User: How does a small helical binder grip a surface that is largely greasy, yet dotted with polar groups that are costly to bury? The target is the putative oxidoreductase DltE from Bacteroidota.

Target: MINVTSGLAFVPYTKVPVYSATKAFFHSFTLSLQYLLQSKNIEVIEIIPPALNTDLGGKGLHDAAPPVSDFIQAIFNQLQAGKTELTFSFSEVLVKANPEELKSAFQRLNPS

Starting binder: DAMVLIRINRIIRDAMDEIGAKGEGNKEAVIEGFDRLFSRISRVAKKNNFDPKIVRAIMSALERFESDLLDLLN

Reply: This 74-residue minibinder lays helices 1 and 3 against a helical target face bearing F25, F26 and F29, while a binder loop meets target V18 and Y19. All structures and binding effects here are computed, not measured.

User: The first round is N9F. Binder N9, in helix 1, touches target M1, F26, F29 and L33 and hydrogen-bonds to N3. Would you expect the swap to destabilise the complex?

Reply: Yes, it is likely greatly destabilised, and no reliable binding arrangement emerges. Phenylalanine cannot make that hydrogen bond and may crowd the site. The starting design remains the template, the best so far, on which each round builds.

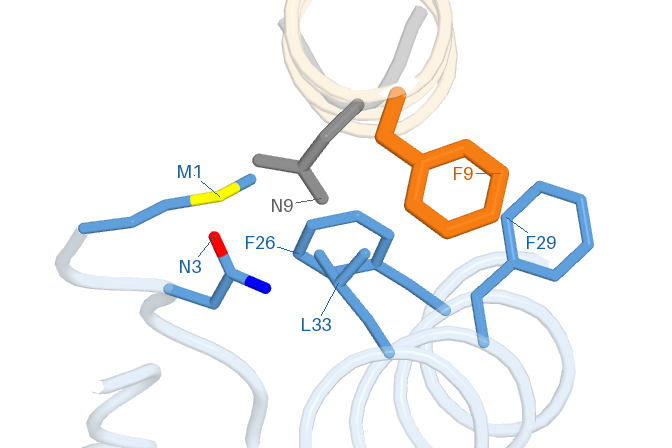
N9F is shown with the old side chain gray, the new one orange, and target M1, N3, F26, F29 and L33 blue. These views use one predicted model apiece and draw its polar contacts as dashes; only those that persist from model to model count as bonds in the text.

User: Binder I12, a turn further along, rests against target F26 and F29. Does I12L cost us any binding?

Reply: Yes, predicted binding falls, so I12 stays. Leucine touches target F25 and F29 but leaves F26, and binder F65 loses target T22. Moving the side chain's branch point probably disturbs the fit.

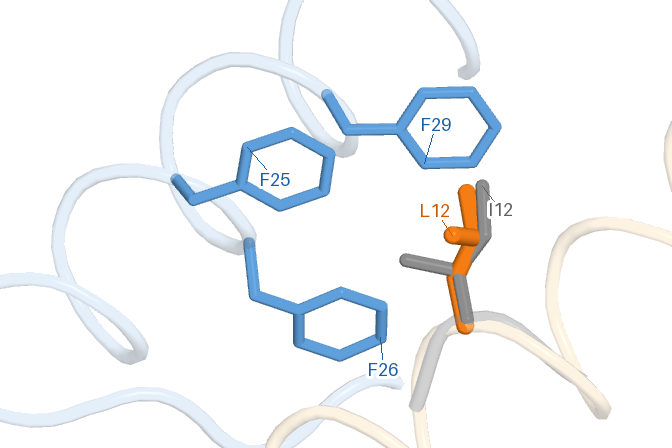
I12L appears beside target F25, F26 and F29.

User: Binder R13, also in helix 1, lies against target F26. Does R13M undermine what the template does well?

Reply: No, it is predicted to build on it, and joins the template. Methionine touches target N3 as well as F26. Binder M16 gains target F26, while binder A2 eases off target K40. A neutral side chain may suit this aromatic patch better than a charged one.

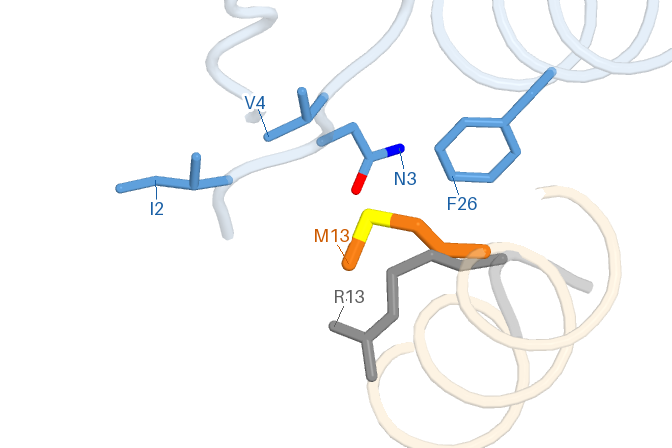
R13M is drawn with target I2, N3, V4 and F26.

User: In helix 1, binder M16 contacts target T22, F25 and F26, and binder G20 grazes V18, Y19 and T22. Binder L69, in helix 3, meets target V18. Would M16W/G20L/L69F destabilise the complex?

Reply: Yes, probably severely, and the swaps are dropped. The binder has no dependable placement. All three residues grow, so crowding is plausible, but none can be singled out.

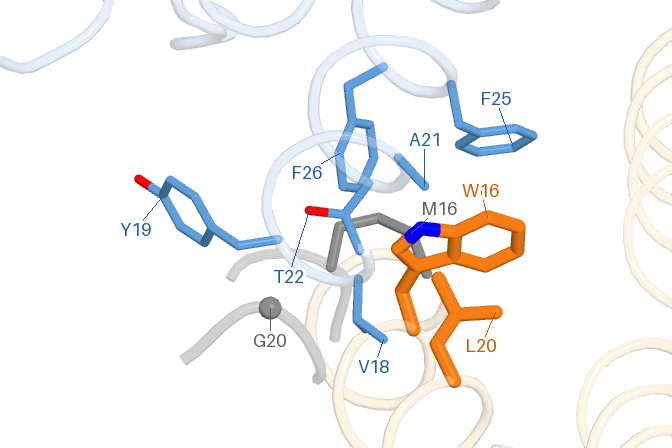
M16W and G20L are shown near target V18, Y19, T22, F25 and F26.

User: Binder M13 touches target N3 and F26. Binder E24, in the loop, touches target V16 and V18 and hydrogen-bonds to the backbone of V18 and Y19. Binder F65, in helix 3, covers target A21, T22 and F25. Does M13F/E24D/F65R cost us binding?

Reply: Yes, the predicted loss is large, so the template stands. F13 meets target V4 and F26, and D24 preserves the loop's contacts, but R65 only brushes target A21 and F25. Binder N9 gains target F26 and binder I12 gains F25, while binder M16 loses F26 and binder D17 loses its salt bridge to target K23. Putting a charge where an aromatic ring sat is a plausible cause, though it is not isolated.

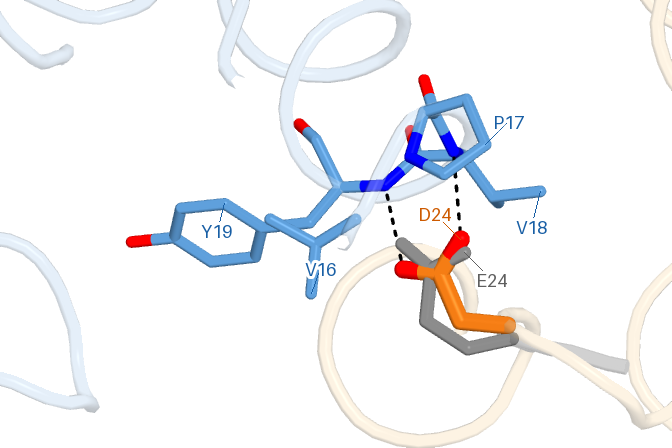
E24D appears with target V16, P17, V18 and Y19.

User: Binder L73, at the end of helix 3, touches target V18. Does L73P undermine the template?

Reply: No, it keeps pace in the predictions, though the template retains leucine. Proline makes no lasting target contact. Perhaps this peripheral contact is dispensable, and a helix breaker does little harm so near the terminus.

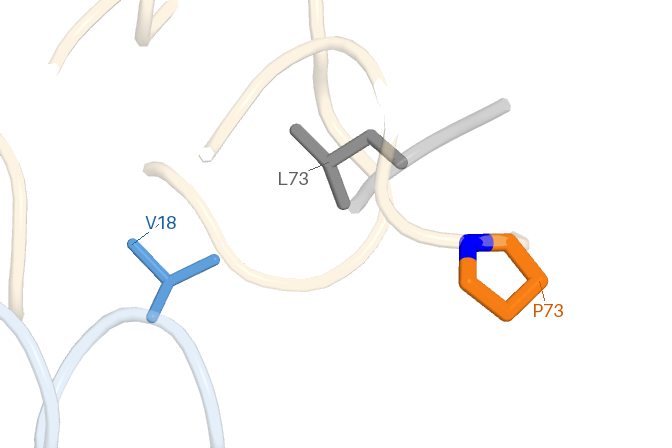
L73P is drawn with target V18.

User: Binder N9 bonds to target N3 amid M1, F29 and L33, binder D17 in helix 1 pairs with target K23, and binder L62 in helix 3 touches target F25. Would you expect N9F/D17F/L62E to destabilise the complex?

Reply: Yes, it is likely much less stable, and the set is discarded. No convincing bound structure appears. N9F was damaging alone, so the effects of removing the salt bridge and placing a charge by target F25 remain unknown.

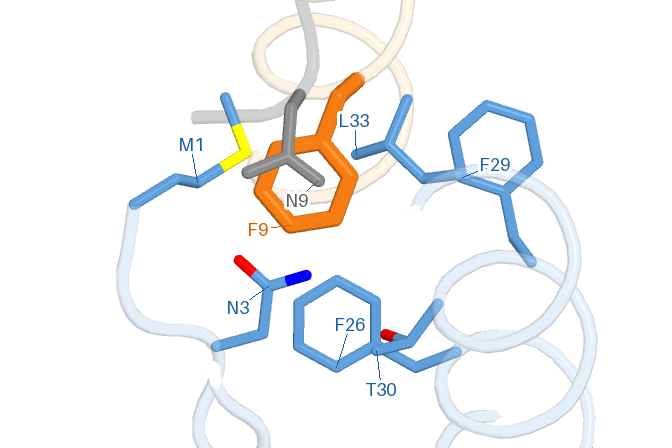
N9F is shown among target M1, N3, F26, F29, T30 and L33.

User: N9G removes the binder side chain that bonds to target N3. Does that cost us anything?

Reply: Yes, a great deal of predicted binding is lost, so N9 stays. The binder's position becomes uncertain. Glycine cannot crowd anything, which suggests that asparagine's bond and fit matter, although glycine may also loosen the helix.

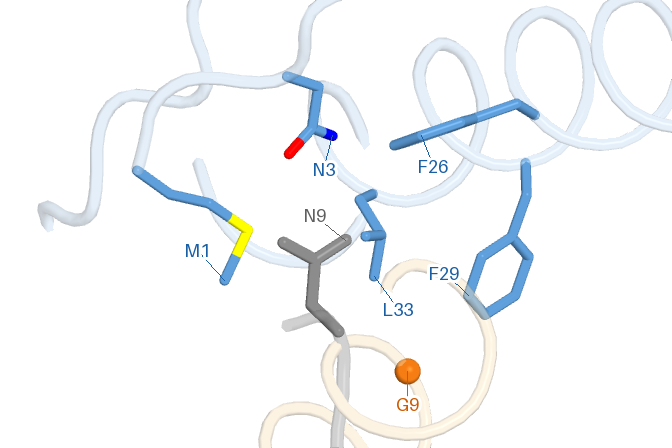
N9G appears with target M1, N3, F26, F29 and L33.

User: Binder I6, in helix 1, touches target M1, binder N9 bonds to target N3, and binder F65 covers target A21, T22 and F25. Does I6F/N9S/F65V undermine the template?

Reply: Yes, badly, by prediction, and nothing is kept. The complex cannot be modelled with confidence. Serine may be too short for the bond and valine too small to replace the ring, but their effects cannot be separated from each other or from I6F.

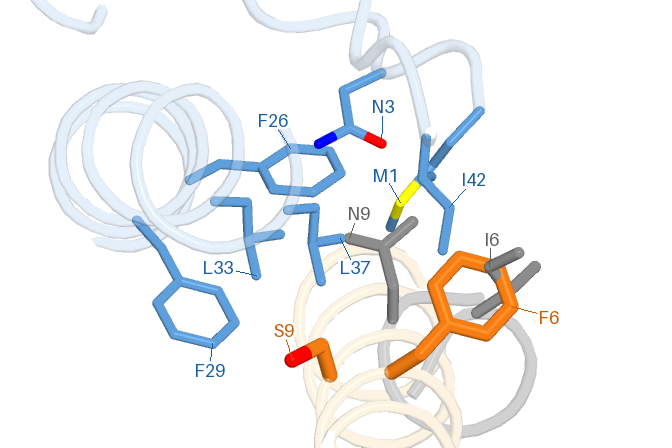
N9S and I6F are drawn near target M1, N3, F29, L33, L37 and I42.

User: I6W/N9F/E24V changes the binder residues facing target M1, N3 and the V18 and Y19 backbone. Would it destabilise the complex?

Reply: Yes, strong destabilisation is expected, leaving the template unchanged. There is no trustworthy arrangement to inspect. N9F could account for this alone, though valine also lacks glutamate's hydrogen-bonding side chain.

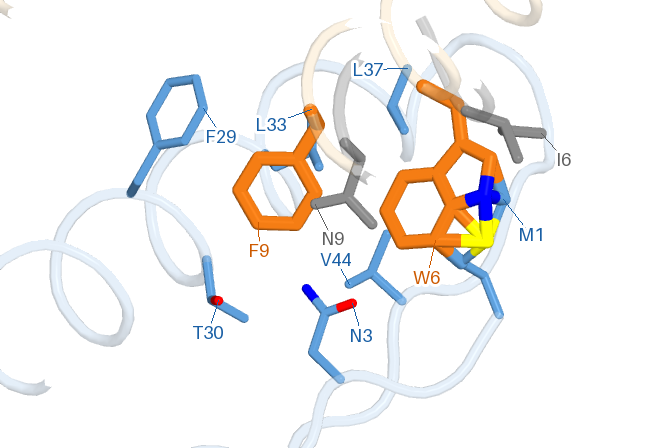
N9F and I6W are shown by target M1, N3, F29, L33 and L37.

User: In helix 1, binder A2 skims target K40 and I42, binder I12 meets F26 and F29, and binder M16 meets T22, F25 and F26. Does A2Q/I12W/M16L cost us binding?

Reply: Yes, computed binding drops sharply, and the swaps are set aside. No clear placement emerges. Tryptophan may be too bulky beside the target's rings, but the other swaps could contribute.

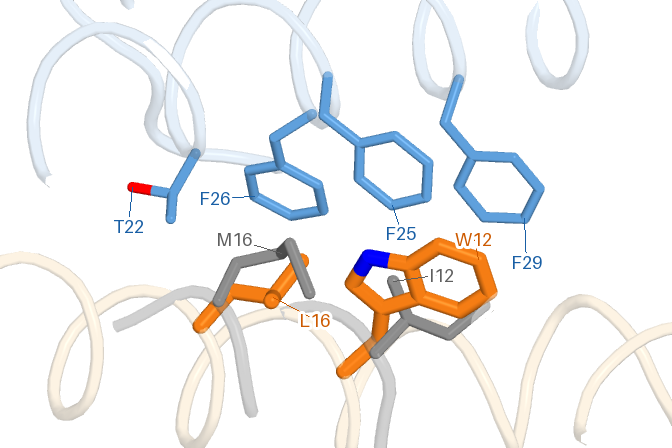
I12W and M16L appear with target T22, F25, F26 and F29.

User: N9I puts a similarly sized hydrocarbon where the binder's asparagine meets target M1, N3, F29 and L33. Does it undermine the template?

Reply: Yes, the prediction is far worse, so N9 remains. Again the binding geometry is unresolved. Larger, smaller and similarly sized replacements all fail alone, pointing to the amide's hydrogen bond as the likely requirement.

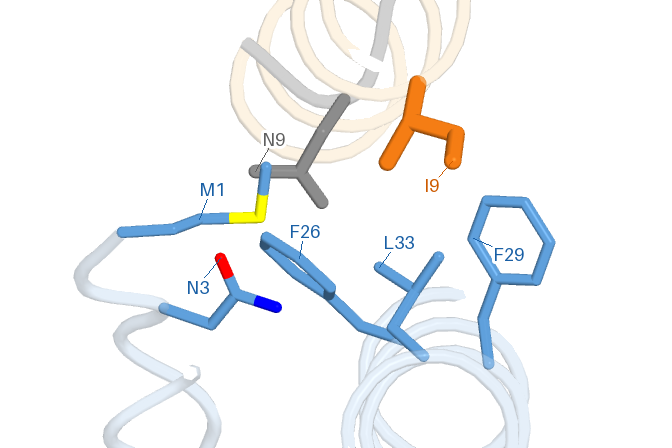
N9I is drawn among target M1, N3, F26, F29 and L33.

User: Binder M13 leans on target N3 and F26. Would you expect M13G to destabilise the complex?

Reply: No, stability likely stays about the same, and the template keeps M13. Glycine only grazes target F26. The gain from R13M may therefore owe more to removing arginine than to methionine's packing.

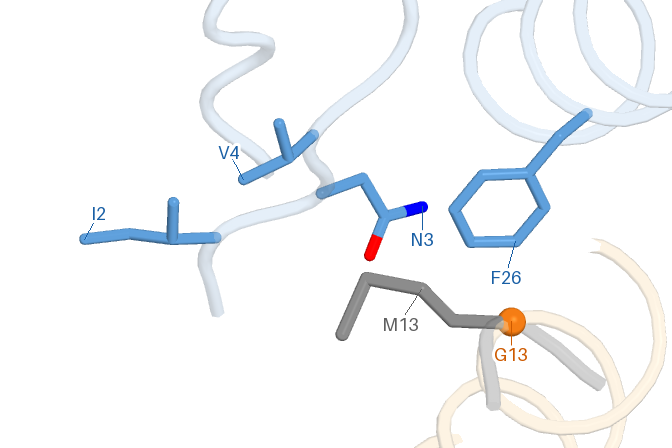
M13G is shown beside target I2, N3, V4 and F26.

User: Binder I6 touches target M1, binder I19 in helix 1 touches target T22, and binder L62 touches target F25. Does I6M/I19Y/L62Y cost us anything?

Reply: Yes, modelled binding is far poorer, and none is adopted. The binder finds no well-defined position. The tyrosines may overfill spaces suited to aliphatic residues, but no swap is tested alone.

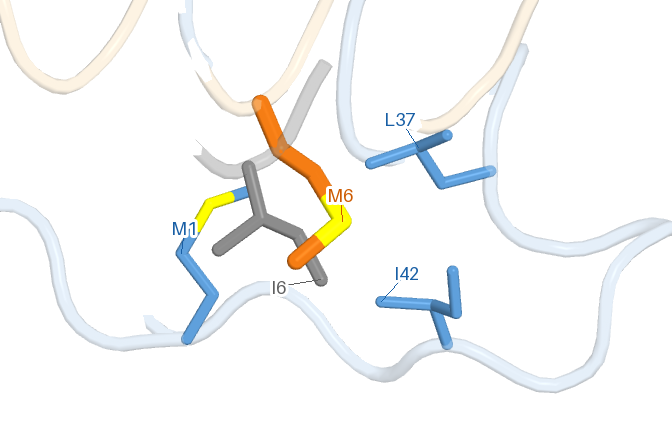
I6M appears near target M1, L37 and I42.

User: Binder E24 touches target V16 and V18 and bonds to the V18 and Y19 backbone. Binder K27 in helix 2 and I54 in helix 3 have no persistent target contact. Does E24D/K27P/I54L undermine the template?

Reply: No, it is predicted to build on it, and all three carry forward. D24 keeps those contacts and adds target P17, while P27 and L54 stay off the interface. The shorter acid may draw the loop closer, or proline may stiffen the adjoining helix start, but the credit cannot be assigned.

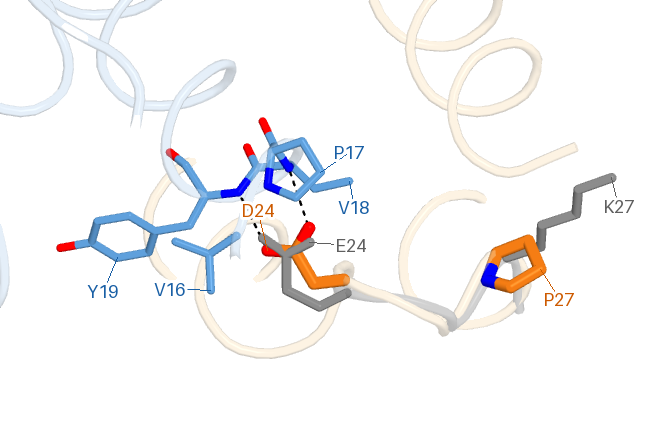
E24D and K27P are drawn with target V16, P17, V18 and Y19.

User: Binder I12 contacts target F26 and F29, and binder M13 contacts N3 and F26. The binder's own L37, in helix 2, has no regular target partner. Would I12V/M13G/L37A destabilise the complex?

Reply: No, it is likely stabilised, and this becomes the template. V12 keeps both target rings, G13 skims F26, and binder A61 now reaches target F25. Smaller side chains may let the helices settle closer. M13G was about neutral alone on an earlier template, and the source of this gain is not isolated.

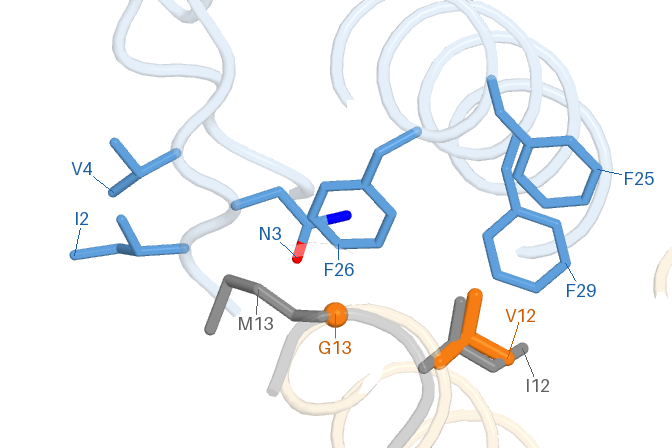
I12V and M13G are shown near target N3, F25, F26 and F29.

User: Which design comes out best overall?

Reply: The one carrying I12V/R13G/E24D/K27P/L37A/I54L, which is predicted to be far better than the start and has a confidently modelled interface.

Final binder: DAMVLIRINRIVGDAMDEIGAKGDGNPEAVIEGFDRAFSRISRVAKKNNFDPKLVRAIMSALERFESDLLDLLN

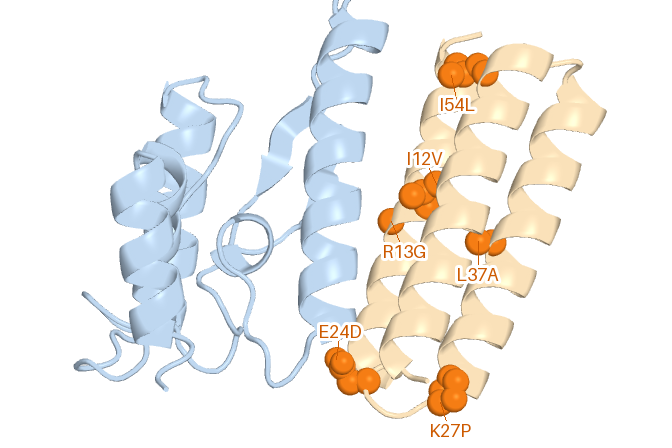
The final complex shows the target in pale blue and the binder in pale orange, with side chains changed from the start as orange spheres.

User: What does this target want from a binder?

Reply: The predictions most clearly favor asparagine at binder position 9, bonding to target N3 amid hydrophobic neighbours. At position 12 they favor a modest beta-branched residue, valine or isoleucine, against target F26 and F29. Position 13 needs no side chain, and arginine is best avoided there.

The favored design also keeps an acid at 24 for the target's V18 and Y19 backbone, and D17 for target K23. Binder M16, I19, L62 and F65 cover the area around target T22 and F25, flanked by binder L5 and I6 at one end and L69 and L72 at the other. These roles rest on modelled contacts and combined swaps, so they are less certain. Overall, the predictions favor compact hydrophobic packing around preserved polar bonds, and caution against replacing N9, adding bulky rings to the contact face or putting charges against target F25.